Q: The target is a bacterial dehydratase: MRFGRYYEEFDLGAVYRHAPGKTVTEHDNHQFCQLTMNHHPLHLDASYAVRTTQFRRDVVVGSYVYALLLGMSVPDVSGKAVANLEVQPLRHLAPVFHGDTVHGESTVLDKTESRRRKDHGAVTVETRGYNQDGTLVCVYGRRIIVPRRTLTGRPATEPCGAAGAA

The starting design is a 74-residue minibinder: GSEKPKVEVIQFGKNVTLVFQEPGEPPLEPGEVVPRKAFKFENVENPSEEEVEELFQKVVKKYPEYEEYEIEYQ

Where do they meet?

A: Mainly along the target's strands. The binder's third strand pairs backbone to backbone with target V15 and R17, while its first two strands lie against a surface that includes target T107, L109, T124 and R128. Every structure and binding change here is computed rather than measured.

Q: Is the E8L+R36Q variant predicted to bind more strongly than the starting design?

A: No, it appears to bind far more weakly. Binder E8, in the first strand, loses the charge behind its salt bridge with target R128. Binder R36, in the third, lies against target G13 and V15 in the parent. The variant has no reliable pose, so its contacts are unknown, and neither substitution can be blamed alone.

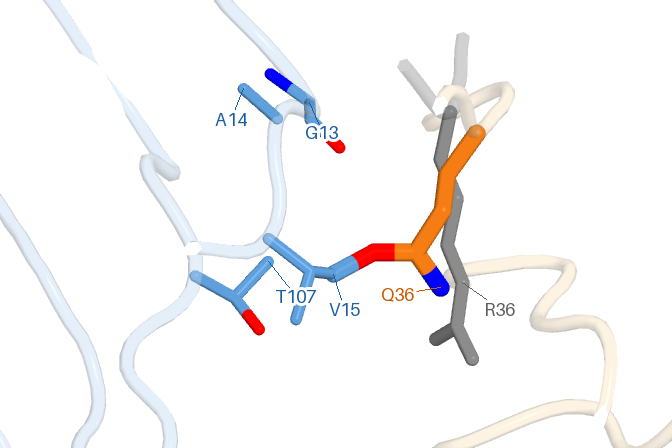
R36Q near target G13, A14, V15 and T107, with the old side chain gray, the new one orange and target residues blue. Dashes in these pictures mark polar contacts in a single prediction; a bond that most other predictions lack is treated as absent in the text.

Q: Is G31S+V34D expected to bind worse, when combined with Q74N?

A: Yes, far worse, again without a trustworthy pose. In the parent, binder G31 and V34 form backbone hydrogen bonds with target R17 and V15, respectively, and the terminal Q74 rests on target R128. Aspartate suits strands poorly and could disrupt that pairing, but the three effects cannot be separated.

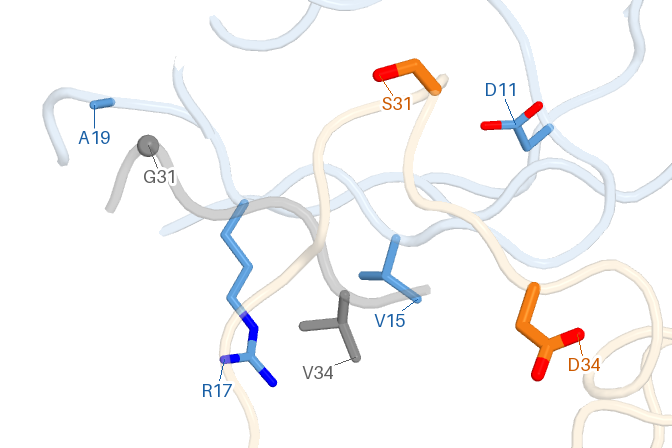
G31S+V34D laid onto the parent's pose, near target D11, V15, R17 and A19.

Q: Does L28I improve or worsen predicted binding?

A: Neither; it looks neutral. In the loop before the binder's third strand, both leucine and isoleucine lie against target R17, as suits two similarly sized nonpolar side chains. The parent stays.

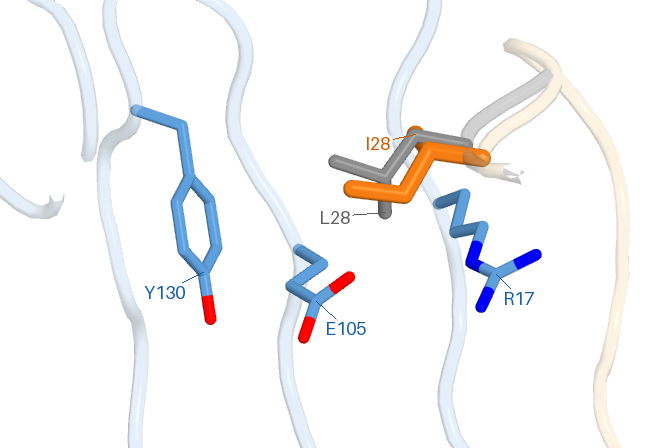
L28I near target R17, E105 and Y130.

Q: Does F12H+P26K compromise modelled binding?

A: No, it's an improvement, and becomes the parent. In the binder's first strand, F12 touches target E86, Q88, T124 and G141 through R143, whereas H12 settles against target L109, D110 and T124. A smaller, polar ring may suit that partly charged spot. In the binder's loop, K26 gives up proline's backbone hydrogen bond to target R17, while L28 gains contact with target V15. This pair alone cannot show which substitution helps.

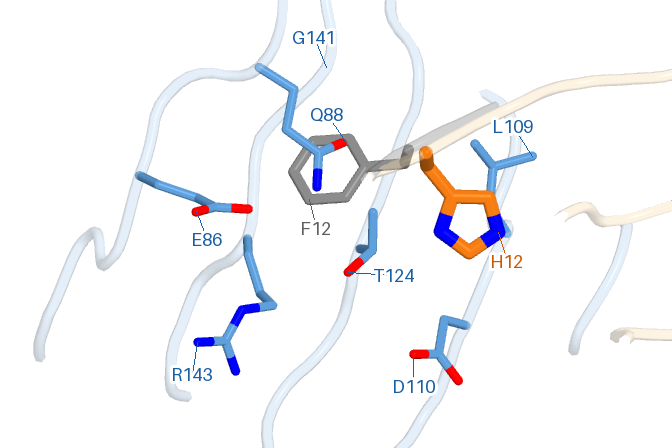
F12H among target E86, Q88, L109, D110, T124, G141 and R143.

Q: Label the K40L prediction as gain, loss or neutral.

A: Neutral. Binder position 40, in the third strand, loses its salt bridge to target D110 but still lies against that residue. The charge pairing apparently adds little. The parent keeps lysine.

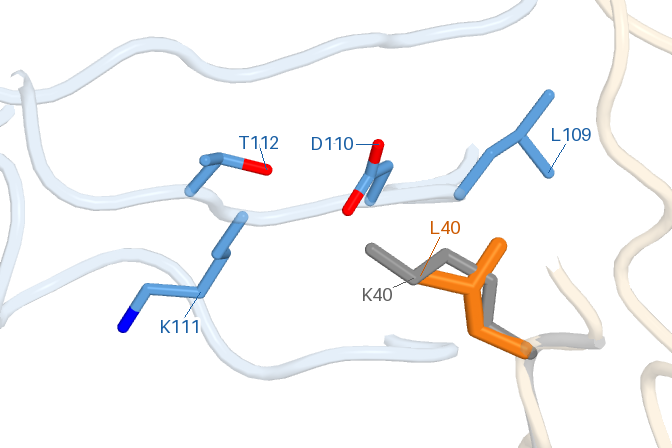
K40L near target L109, D110, K111 and T112.

Q: Is H12F+E68K predicted to bind more strongly?

A: No, it appears weaker. Phenylalanine at binder position 12 returns to its earlier contacts, leaving target L109 and D110. Position 68, in a binder loop, has no lasting target contact with either charge. That points toward the loss of histidine as the cause, though it is not isolated here.

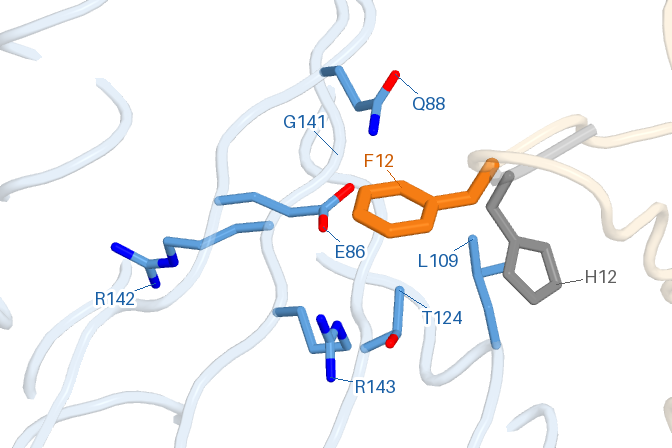
H12F among target E86, Q88, L109, T124 and G141 through R143.

Q: On the current parent, is L28I expected to bind worse?

A: No, about equally. Binder I28 keeps leucine's contacts with target V15 and R17 and adds a backbone hydrogen bond to R17, with no evident benefit. Leucine stays.

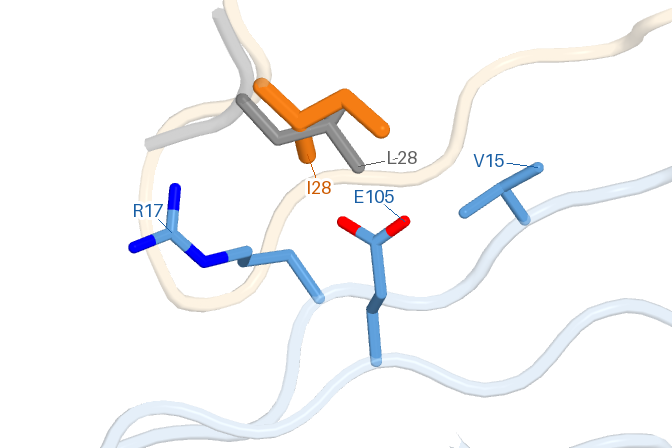
L28I beside target V15, R17 and E105.

Q: Can you tell me whether T17S improves or worsens predicted binding?

A: It worsens it. Binder T17, in the second strand, rests on target L109 and hydrogen-bonds to its backbone; serine only grazes it. Binder H12, V19 and A38 also lose contact with target D110, T107 and L12, respectively. Threonine's methyl group probably supplies packing and holds the hydroxyl in position.

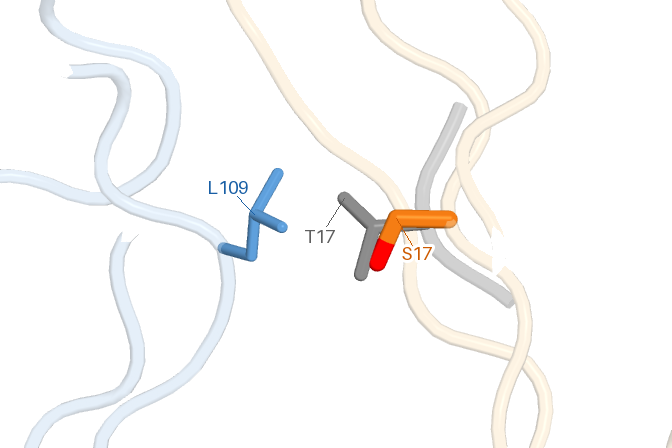
T17S beside target L109.

Q: Does P35N compromise modelled binding relative to the parent?

A: No, it improves it and is carried forward. Binder P35, in the third strand, has no steady target contact, and asparagine merely brushes target D11, G13 and A14. Its neighbours change more: binder V34 now nestles against target V15, and binder R36 gains a backbone hydrogen bond with target G13. Proline restricts the backbone and lacks an amide hydrogen, so removing it plausibly lets the strand pairing extend.

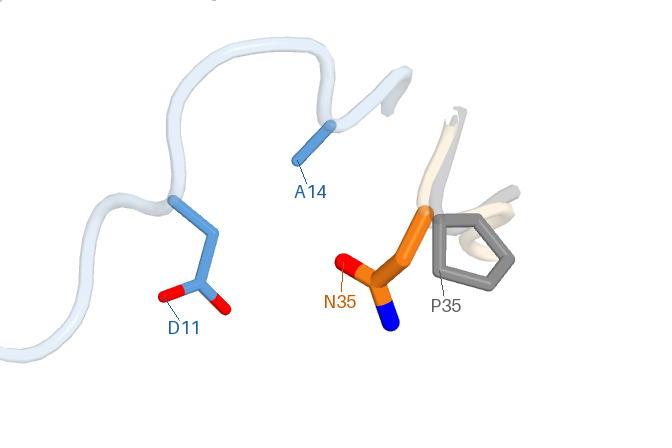
P35N near target D11 and A14.

Q: Is the prediction for L28Y a gain, a loss or neutral?

A: A loss. Tyrosine in this binder loop keeps contact with target R17, reaches target H103 and hydrogen-bonds to the backbone of target H18. Binder E25 gains a salt bridge to target R17, and binder K26 and P27 gain backbone hydrogen bonds to it. However, both position 28 and binder V34 lose their packing on target V15. The bulky ring may rearrange the loop at a cost the new polar contacts cannot repay.

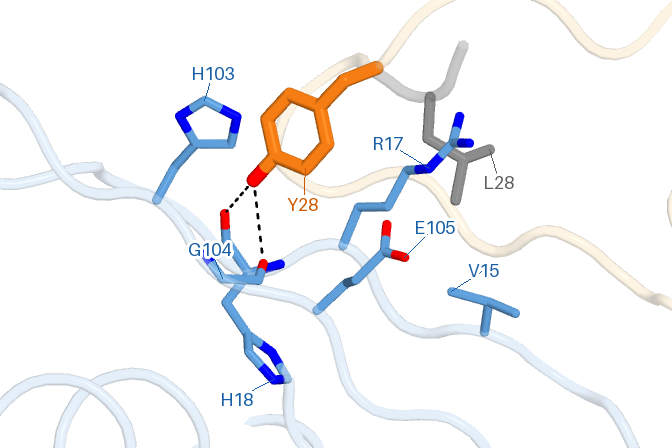
L28Y among target V15, R17, H18 and H103 through E105.

Q: Is P5G+V33F+E68K predicted to bind more strongly?

A: Yes, it appears stronger, and all three pass into the parent. Binder loop positions 5 and 68 make no steady target contact before or after. Third-strand position 33 stays against target Y16, now ring against ring, while binder V19 loses contact with target T107. Broader aromatic packing is a plausible explanation, but V33F's own contribution is not isolated.

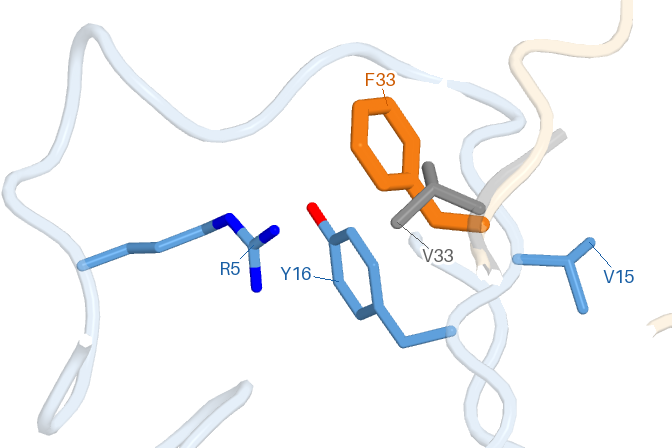
V33F near target R5, V15 and Y16.

Q: Is I10H+L28Q+F33I expected to bind worse?

A: Yes, far worse. Binder position 10, in the first strand, stays on target L109 and adds a hydrogen bond to target E126. Binder Q28 still touches target V15 and R17, adding a hydrogen bond to the V15 backbone, and I33 remains on target Y16. Binder V34 loses its packing on target V15. Two nonpolar side chains turn polar and an aromatic ring disappears; any of these might outweigh the added bonds.

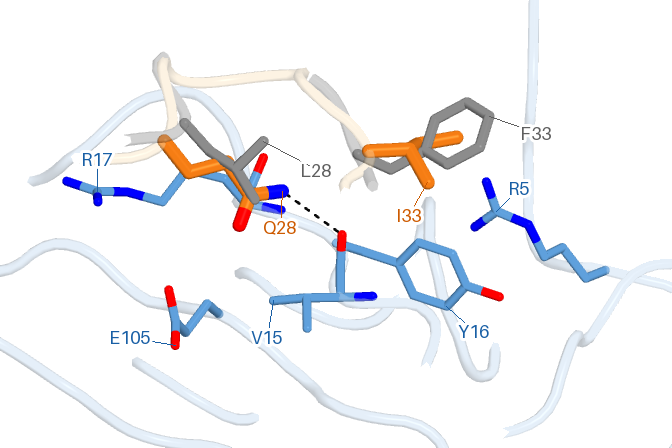
L28Q+F33I near target R5, V15, Y16, R17 and E105.

Q: Does H12M improve or worsen computed binding?

A: It worsens it. Methionine at binder position 12 keeps target L109, but trades target D110 and T124 for Q88, E126 and G141. Like phenylalanine, it is nonpolar and misses D110, which suggests that histidine's polar ring fits this spot better.

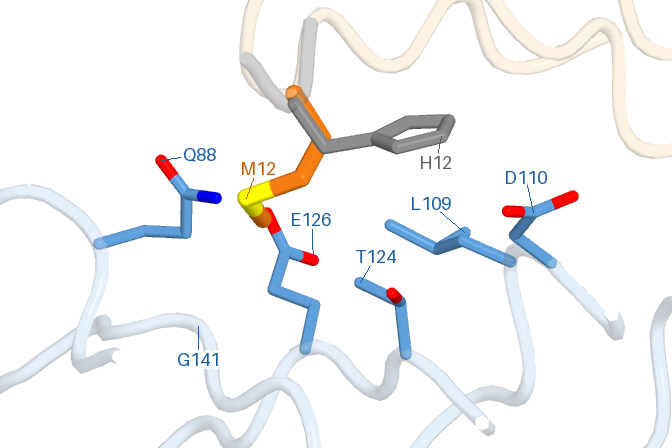
H12M among target Q88, L109, D110, T124, E126 and G141.

Q: Does F33D compromise predicted binding?

A: Yes, severely. Binder D33 still touches target Y16 and gains a salt bridge with target R5. A small charged group probably covers the tyrosine poorly, and it may also weaken the binder's third strand.

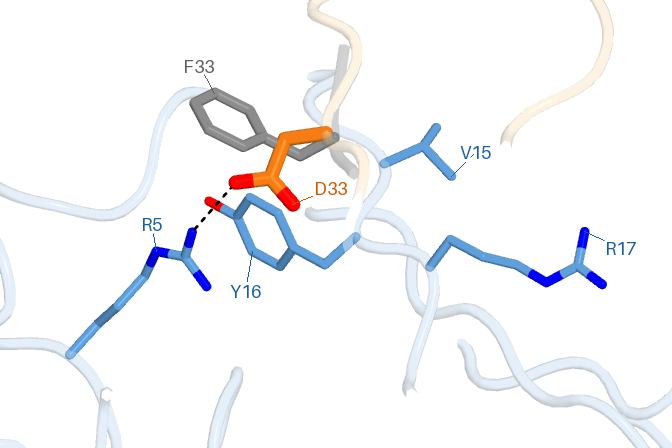
F33D near target R5, V15, Y16 and R17.

Q: How would you label E32L's predicted effect: gain, loss or neutral?

A: A large loss. Binder position 32, in the third strand, keeps its backbone hydrogen bond with target R17, so the contacts do not explain the result.

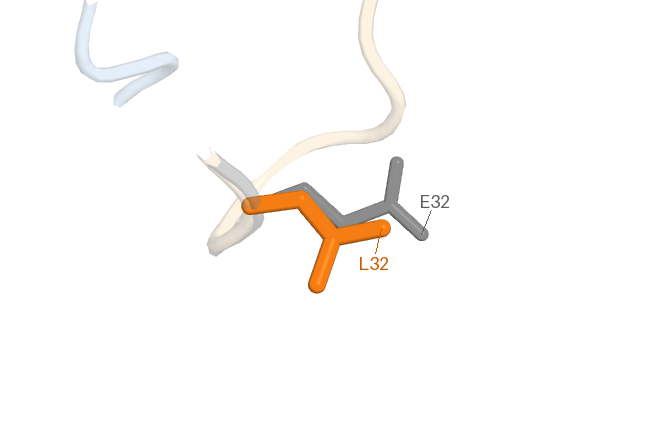
E32L, with no target residue close enough to be drawn.

Q: Is G13Q predicted to bind more strongly?

A: No, it appears far weaker. Binder G13, in the turn after the first strand, only skims target Q88. Glutamine lies against it and hydrogen-bonds to target E86, and binder H12 picks up target G141. But H12 loses target D110, and binder T17 loses both its packing and its hydrogen bond with target L109. Glycine may permit a turn shape that keeps those residues seated.

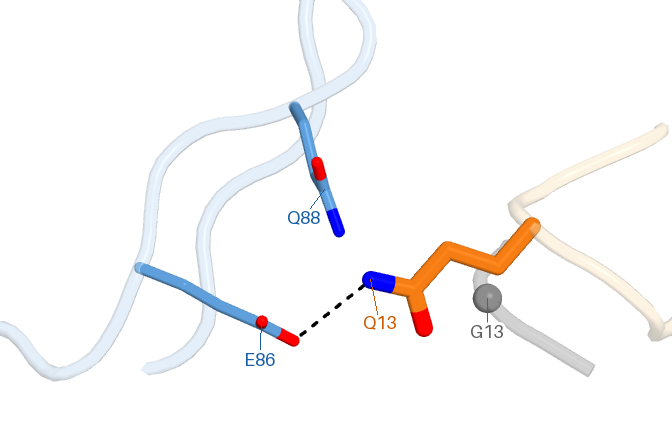
G13Q beside target E86 and Q88.

Q: Which design comes out best overall?

A: The one carrying P5G+F12H+P26K+V33F+P35N+E68K. It is predicted to bind far better than the starting design, with a confidently modelled interface.

Its sequence is: GSEKGKVEVIQHGKNVTLVFQEPGEKPLEPGEFVNRKAFKFENVENPSEEEVEELFQKVVKKYPEYEKYEIEYQ

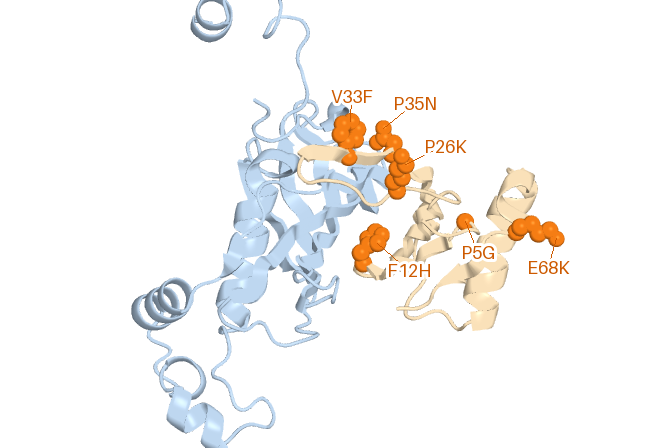
The final complex, with the target pale blue, the binder pale orange and side chains that differ from the start as orange spheres.

Q: What does this target want from a binder?

A: The predictions favor a strand paired along target G13 to R17, through the backbones of binder positions 31, 32, 34 and 36, with asparagine preferred to proline at 35. Around that strand, they favor nonpolar packing: phenylalanine at binder 33 against target Y16, valine at 34 against target V15, and leucine or isoleucine at 28 against target V15 and R17.

At the patch around target L109 and D110, they favor histidine at binder 12, threonine at 17 and glycine in the turn at 13. Binder E32 is worth keeping, though the reason is unclear. So are binder I10 on target L109 and the salt bridge from binder E8 to target R128, although both change only alongside other substitutions. The salt bridge from binder K40 looks dispensable.

The predictions argue against aspartate at binder 33, tyrosine at 28 and nonpolar replacements at 12. More generally, avoid gaining a hydrogen bond or salt bridge at the expense of packing on target V15, Y16 or L109.